# Shaping a minibinder along a strand of UPF0102 protein DHW14_08220

The surface covered in this example belongs to UPF0102 protein DHW14_08220 from Bacillota. It comprised a β-strand with backbone groups available for pairing, the adjoining sheet face with its mixture of charged and nonpolar side chains, and a few helix and loop residues around the rim.

Target sequence, possibly one domain of the protein: MVRAGKGGAGPGCARRGGRRDRPRGRAAGLGRVGEEAAARYLVGVGYRVIERNYRCRAGEIDLIALDGEVLCFIEVKARRTGAYGGGLEAVEGRKRARLRRAASWYLGRFGDRLPPCRCDVAEVWLDPEGRPERVTLVRNAF

Starting 64-residue minibinder: QEEEFREVYQSFLELLRKYGGDVSEELVREVKKQFESAFQKFKDGGFSLKFEVNDKLIDFFWRR

Here is the predicted structure of the unmutated complex.
């Protein structure tokens, strides 16, 4: 019925949100530092990072990595020390729903033979200079 | 420092409650004990701790 490639996942998939669609870099500096810190920590504890900033029509995923044979979809939360005011539960719920939808989209590439998978959270606290001083990794967070 | 310990410890407790569900008083005491021990022993550099709460594995890493 529907042909392969409908999701636009191949090379040159334009569904990556094109360069003109969104202002980039203007508001994302802290998030990028946090993601880099999370990625380094994950590698240090044995994950193999496969993809960063995966985006599709259904949503986005900060990091995709393997923990052994388990395919992990990882939400990264970056904070400055002392600035973490506890996010609104509704906002967090919507971000996680988007991650789950993007994960389902990503898993489509495996057809009927899905790998074991899970969703993790990496919370990173940055010092005033933007260096990571604390990381908490929650495996199977949601 | 005492202030630094309190801030880090309280922040971690909030995370435990967020992801671990019902956090027993016994778990809170164990977490406090391990944090106190780690802060005393590793005044320079950093430390890491691991906790299992329900079926979730939670790693904590601190670098000074």
């Amino acid at each position: 019925m529907v042909r392969a490639g409908k999701g636009g996942a191949g090379p040159g998939c334009a569904r990556r949100g094109g360069r003109r669609d969104r202002p980039r870099g203007r508001a994302a500096g802290l998030g990028r530092v946090g993601e880099e810190a999370a990625a380094r920590y994950l590698v240090g504890v044995g994950y193999r990072v496969i993809e960063r900033n995966y985006r599709c029509r259904a949503g986005e995923i900060d990091l995709i990595a393997l923990d052994g044979e388990v395919l992990c979809f990882i939400e990264v939360k970056a904070r400055r020390t002392g600035a973490y005011g506890g996010g609104l539960e509704a906002v967090e719920g919507r971000k996680r729903a988007r991650l789950r939808r993007a994960a389902s989209w990503y898993l489509g590439r495996f057809g009927d033979r899905l790998p074991p998978c899970r969703c993790d959270v990496a919370e990173v606290w940055l010092d005033p200079e933007g260096r990571p001083e604390r990381v908490t990794l929650v495996r199977n967070a949601f | 420092q005492e202030e630094e310990f309190r801030e880090v410890y309280q922040s971690f407790l909030e995370l435990l409650r967020k992801y671990g569900g019902d956090v027993s008083e016994e778990l809170v005491r164990e977490v406090k004990k391990q944090f106190e021990s780690a802060f005393q022993k590793f005044k320079d550099g950093g430390f890491s701790l691991k906790f299992e709460v329900n079926d979730k594995l939670i790693d904590f890493f601190w670098r000074r």

In the starting model, the binder's second strand formed backbone hydrogen bonds with target E133, V135, L137 and R139. Its first helix lay over the sheet, placing binder L15 against target E123 and T136, and binder Y19 against target V121, V138 and A141. Every structure here was predicted, and every binding outcome was inferred from those models without measurement. A script chose the mutations and applied them to the best design so far, called the current lead.

## Design 1: F12Y

With F12Y in the first helix, the binder was predicted to bind worse than the starting design. Binder F12 had only grazed target T136, yet the tyrosine variant could not be placed reliably on the target. The added hydroxyl may have been poorly accommodated where a nonpolar ring had sat. The starting design remained the current lead.

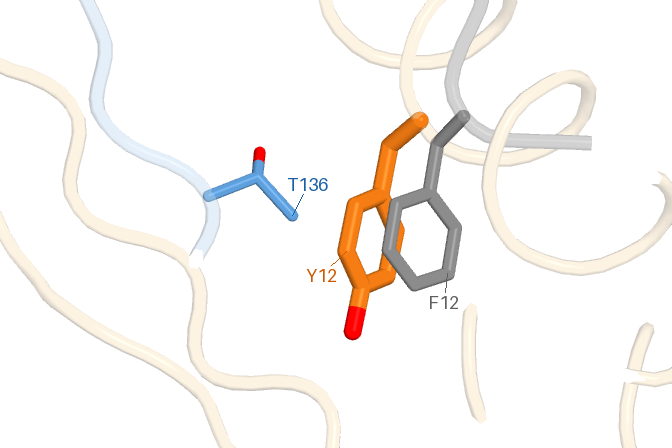
F12Y is shown beside target T136, with the old side chain in gray, the new one in orange and the target in blue. In every panel, a dashed line is a polar contact in that particular model; the description keeps to bonds found in a majority of the models.

## Design 2: E7L

The helix mutation E7L left computed binding about the same and was not kept. Glutamate and leucine both made only glancing contact with target R134, so the charge apparently mattered little in this setting. Elsewhere, binder K56 exchanged its packing against target N140 and A141 for a hydrogen bond to the N140 backbone.

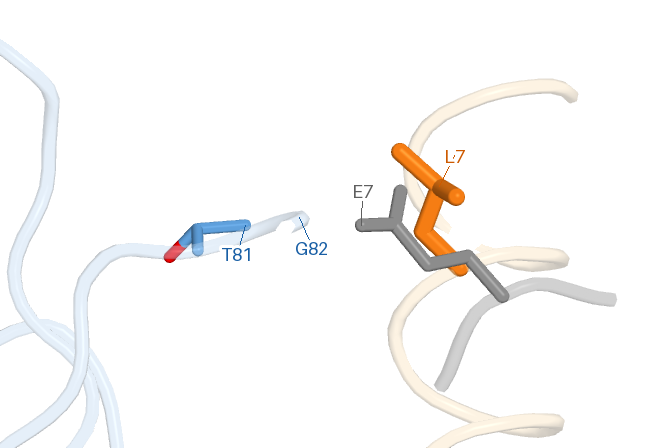
E7L is shown with target T81 and G82.

## Design 3: K56D

Computed binding went down sharply with K56D, in the second strand. The lysine had rested against target N140 and A141, and the variant had no dependable bound arrangement. Aspartate reverses the charge, lacks lysine's long hydrocarbon stem and favors strands less; any of these could have contributed.

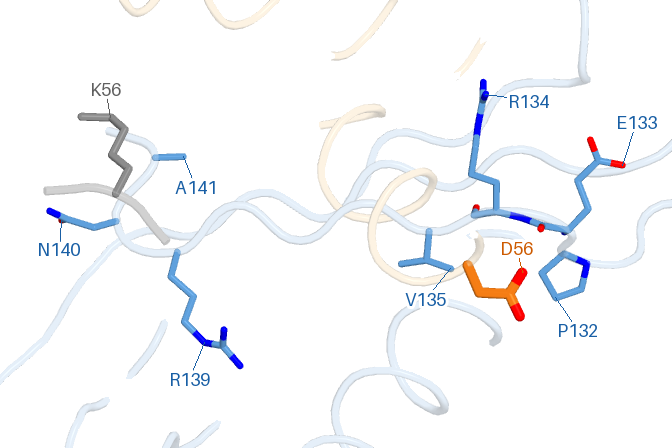
K56D is overlaid on the earlier pose, with target residues including R139, N140 and A141.

## Design 4: R63G

R63G, in the binder's terminal loop, outperformed the current lead in silico and was carried forward. Glycine kept the backbone hydrogen bond with target E133 but gave up arginine's bond to the backbone of target P132. Binder L15 also lost contact with target E123, and binder E4 approached the like-charged target E133. These changes do not explain the gain, although a more flexible backbone may have eased pairing at the strand's end.

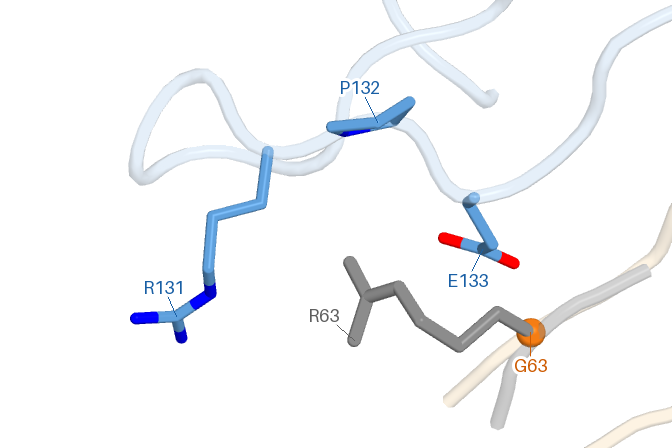
R63G is shown with target R131, P132 and E133.

## Design 5: I58R

I58R was predicted to diminish binding greatly. The isoleucine, in the second strand, had made a hydrophobic contact with target V138; with arginine, the binder's placement became uncertain. A long, charged side chain probably suited this nonpolar spot poorly.

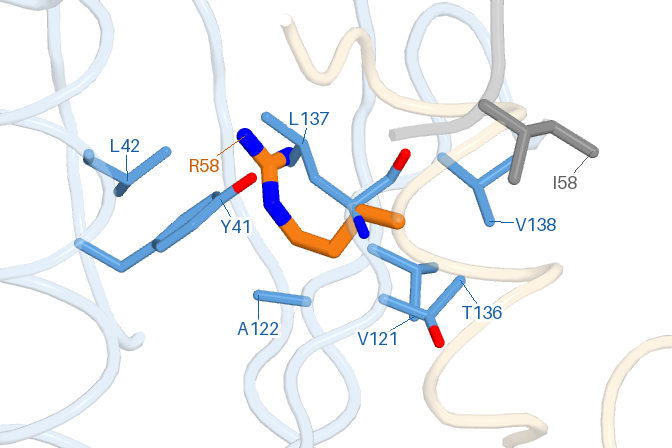
I58R is overlaid on the earlier pose, with target residues including V121, T136, L137 and V138.

## Design 6: L57T

Computed binding went up with L57T, which joined R63G in the current lead. Like leucine, threonine paired with the backbone of target R139 and lay against that residue. In the helix, binder V8 gained contact with target R134, and binder L15 regained target E123. Threonine is small, polar and comfortable in strands, and may have helped the binder settle beside the charged arginine.

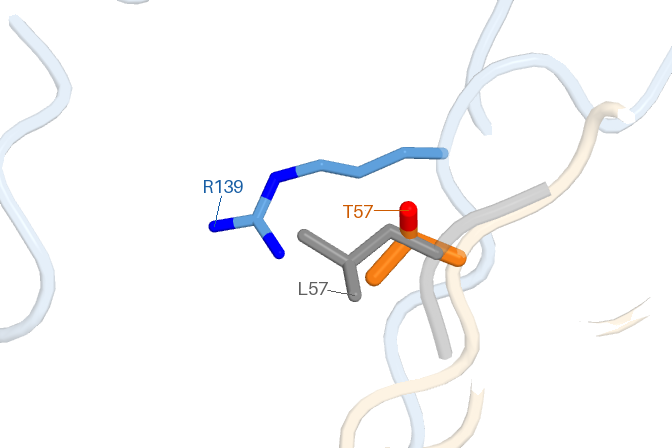
L57T is shown beside target R139.

## Design 7: R64Q

R64Q, at the binder's last residue, underperformed the current lead in silico. Neither arginine nor glutamine touched the target consistently, so the contacts leave this result unexplained.

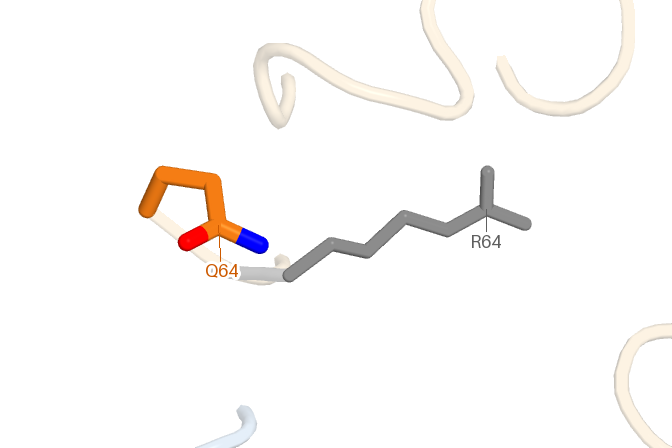
R64Q is shown with the old binder overlaid on the new pose and no target residue close enough to draw.

## Design 8: F60Q

The F60Q variant was predicted to bind far worse. Binder F60, in the second strand, had lain against target R134, and the glutamine variant yielded no trustworthy complex. An aromatic ring offers arginine a broad, flat surface, which a flexible amide probably could not replace.

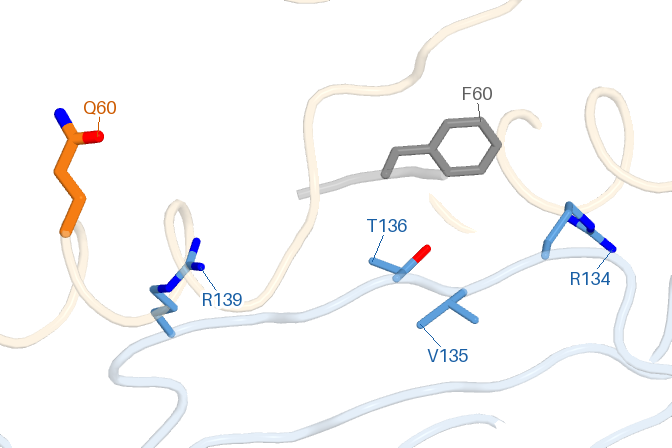
F60Q is overlaid on the earlier pose, with target R134, V135, T136 and R139.

## Design 9: F12Y

When F12Y was repeated on the current lead, computed binding went down steeply. Binder F12 by now sat against target T136, whereas tyrosine held no lasting contact with the target. Together with Design 1, this suggested that the position had little tolerance for a hydroxyl at the tip of the ring.

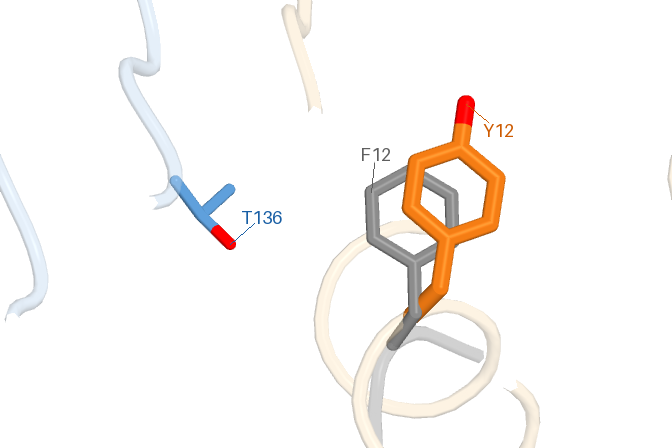
F12Y is shown next to target T136.

## Design 10: E14L

E14L, in the first helix, underperformed in silico by a wide margin. Neither side chain had a persistent target contact, but binder L15 lost its packing against target W125, and binder K18 lost its salt bridge with target E123. The effect was plausibly indirect, through a shift in how the helix sat on the sheet.

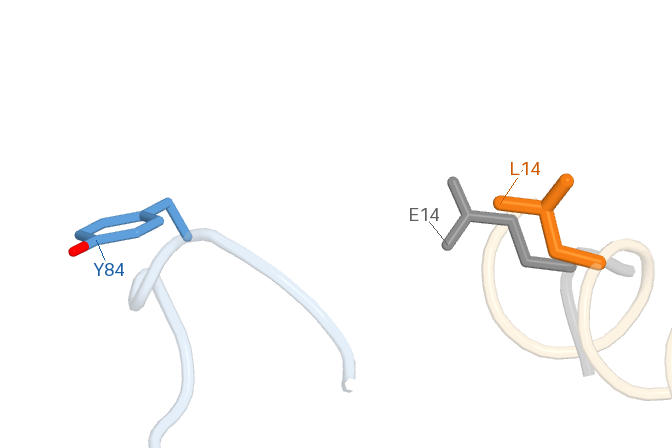
E14L is shown with target Y84.

## Design 11: D59W

D59W was predicted to diminish binding severely. Tryptophan kept the backbone hydrogen bond with target L137 and reached target V45, but forfeited aspartate's salt bridge with target R139. Among other shifts, binder F61 gained contact with target V45 while binder L15 lost target W125. The added nonpolar contact apparently could not make up for what was lost, most likely the charge pair.

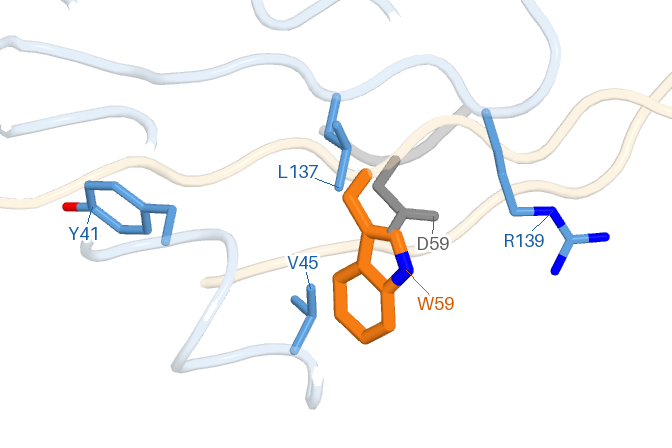
D59W is shown with target Y41, V45, L137 and R139.

## Design 12: D55E

With D55E, in the loop before the second strand, the binder was predicted to bind much worse. Aspartate had hydrogen-bonded to target N140 through both backbone and side chain, and the glutamate variant could not be positioned with confidence. Because the charge was unchanged, the extra methylene probably disturbed the loop's shape or its hydrogen-bond geometry.

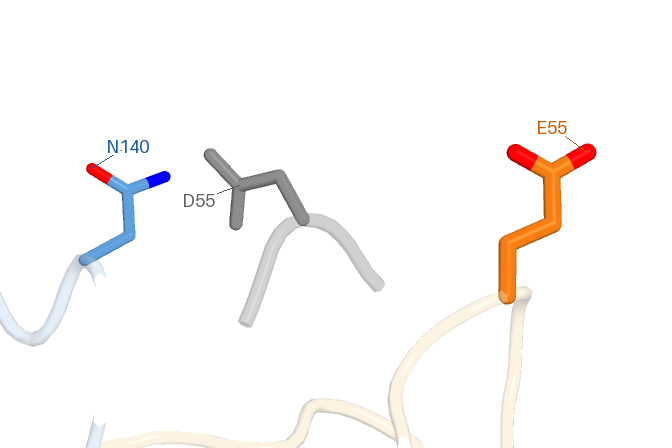
D55E is overlaid on the earlier pose, beside target N140.

## Design 13: S11M, K56L and F61L

Together, S11M, K56L and F61L sent computed binding far down. Binder S11 had brushed target W125 and R134, binder K56 had touched target A141, and binder F61 had leaned on target Y41 while pairing with target V135. No reliable complex emerged for the variant, and the loss could not be assigned to any one mutation.

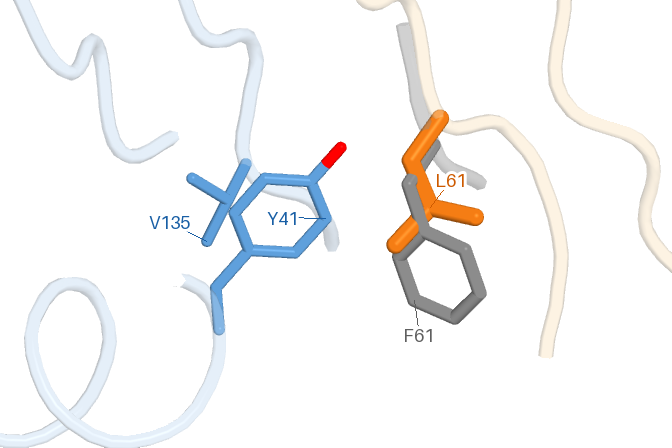
F61L is shown with target Y41 and V135.

## Design 14: E4I, V8L and F60W

The combination of E4I, V8L and F60W greatly underperformed the current lead in silico. Binder E4 had been near the like-charged target E133, while binder V8 and F60 had both pressed against target R134. Enlarging two neighbors of one arginine may have crowded it, but the variant's placement was too uncertain to confirm this.

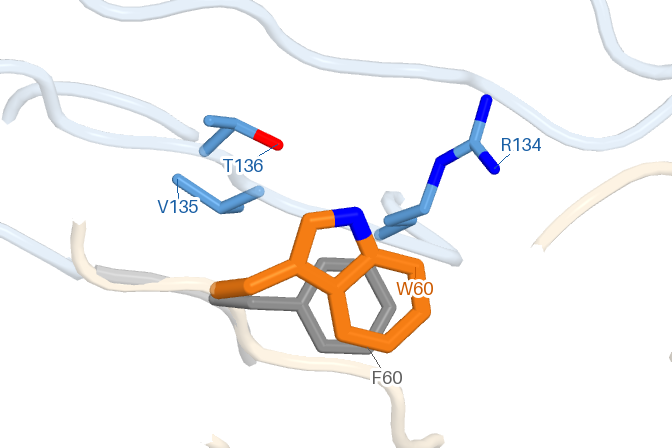
F60W is shown with target R134, V135 and T136.

## Design 15: K56Y

K56Y was predicted to diminish binding substantially. Lysine had rested on target A141, and the tyrosine variant found no convincing position on the target. Aspartate, tyrosine and, in combination, leucine had all fared poorly here, suggesting a preference for lysine's flexibility or positive charge.

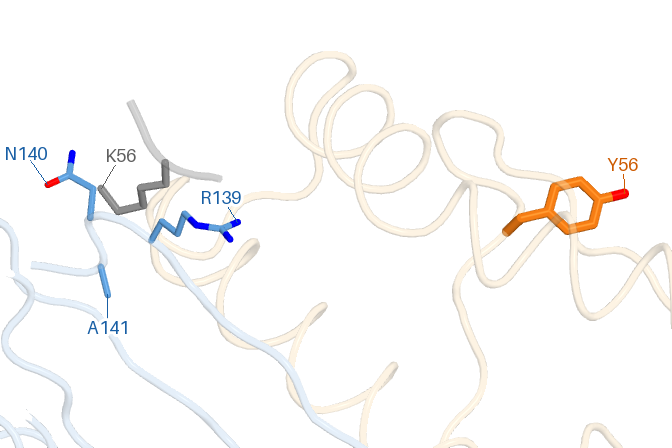
K56Y is overlaid on the earlier pose, with target R139, N140 and A141.

## Design 16: T57I

Computed binding went down heavily with T57I. Isoleucine retained both the backbone hydrogen bond and the packing with target R139, so the contacts offer no explanation. Since isoleucine and threonine are both β-branched, threonine's advantage over isoleucine and leucine more likely lay in its hydroxyl or smaller size.

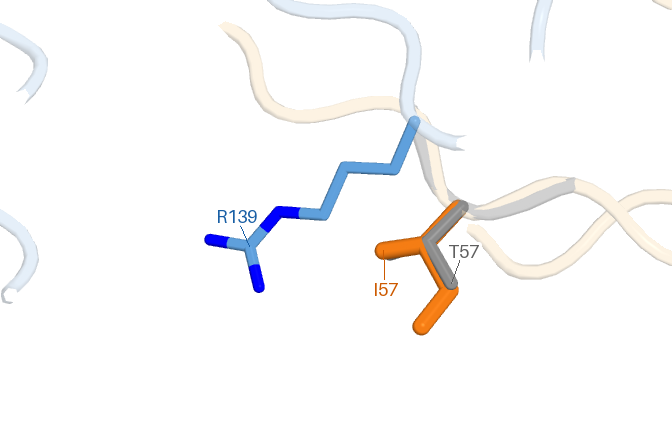
T57I is shown beside target R139.

## Design 17: E4K, D59E and F61I

E4K, D59E and F61I were jointly predicted to boost binding, and all three entered the current lead. Binder K4 turned a like-charge encounter with target E133 into a salt bridge, although it also lay near the positive target R134. Binder E59 kept the salt bridge with target R139, binder I61 stayed against target Y41, and both reached target V45 while preserving their backbone pairing.

Hydrogen bonds also appeared from binder S11 to target R134 and from the backbone of binder G63 to target Y41, while binder E7 approached the like-charged target E133. Better charge matching and added packing were plausible causes, but no mutation was tested alone.

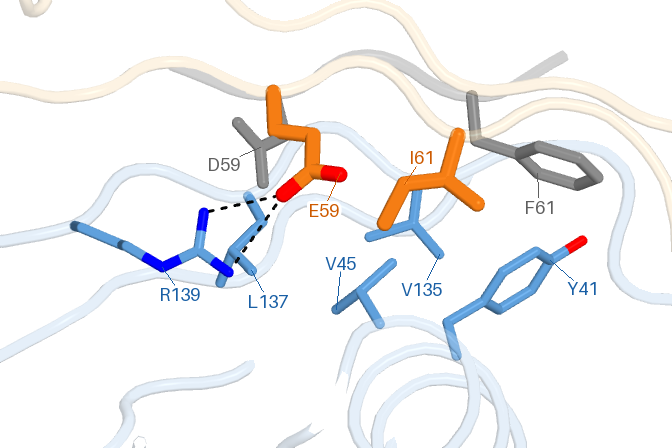
D59E and F61I are shown with target Y41, V45, V135, L137 and R139.

## Design 18: W62Y

The W62Y variant was predicted to bind better and became the current lead. Tyrosine lay against target E133 and R134 just as tryptophan had, while binder K18 was no longer close to the like-charged target R79. Reduced repulsion, or a smaller ring with a polar tip beside two charged residues, may have helped.

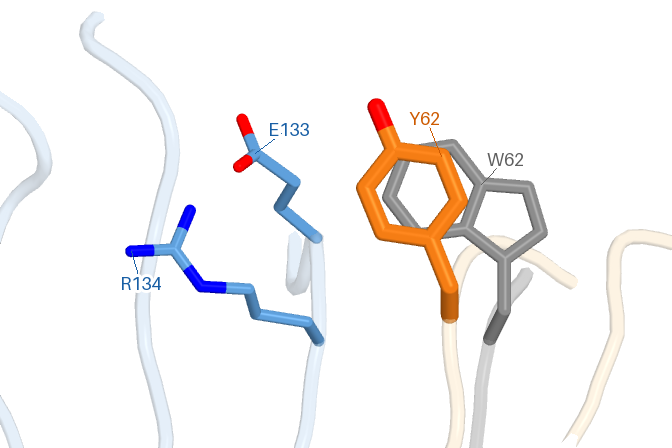
W62Y is shown with target E133 and R134.

## Design 19: S11F, T57L and I58Y

S11F, T57L and I58Y together underperformed markedly in silico and were not kept. Binder S11 had touched target W125 and hydrogen-bonded to target R134, while binder T57 and I58 had engaged target R139 and V138, respectively. The variant had no reliable bound model. All three side chains grew, and T57L undid an earlier gain, but their separate effects could not be resolved.

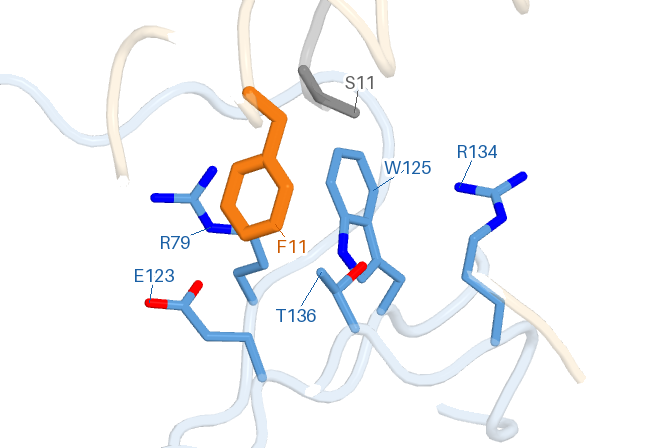
S11F is shown with target R79, E123, W125, R134 and T136.

## What the predictions favor

Design 18 was the best overall and was predicted to bind far better than the start, with a confidently modelled interface. It carried E4K, L57T, D59E, F61I, W62Y and R63G.

Final sequence: QEEKFREVYQSFLELLRKYGGDVSEELVREVKKQFESAFQKFKDGGFSLKFEVNDKTIEFIYGR

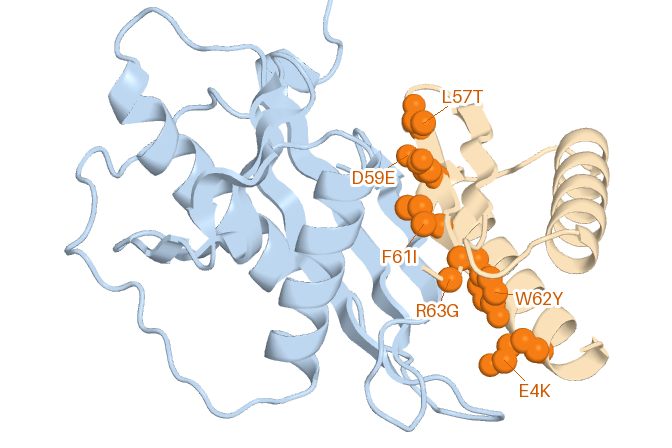
The whole final complex is shown with the target in pale blue, the binder in pale orange and the side chains that differ from the start as orange spheres.

The predictions favor a binder that extends the target's sheet, pairing binder positions 57, 59, 61 and 63 with target R139, L137, V135 and E133. Along that strand, the preferred side chains were a small polar residue at 57, a branched hydrophobe at 58 against target V138, an acid at 59 for target R139, and a hydrophobe at 61 against target Y41 and V45. Aromatic rings at binder 60 and 62 met target R134. Binder D55 and K56 held one end at target N140 and A141, and glycine at binder 63 suited the other.

The helix supplied the rest of the modelled interface, with binder F12 on target T136 and binder K4, adopted as part of a group, paired with target E133. Binder L15, K18 and Y19 gathered around target E123, although alternatives there were never tested.

The predictions argue against a charge as in I58R, loss of the ring at binder 60, tyrosine at 12, larger hydrophobes at 57, trading the acid at 59 for bulk, and replacing binder D55 or K56. They also favor caution at binder E14 and R64, where mutations lowered computed binding even without a lasting target contact.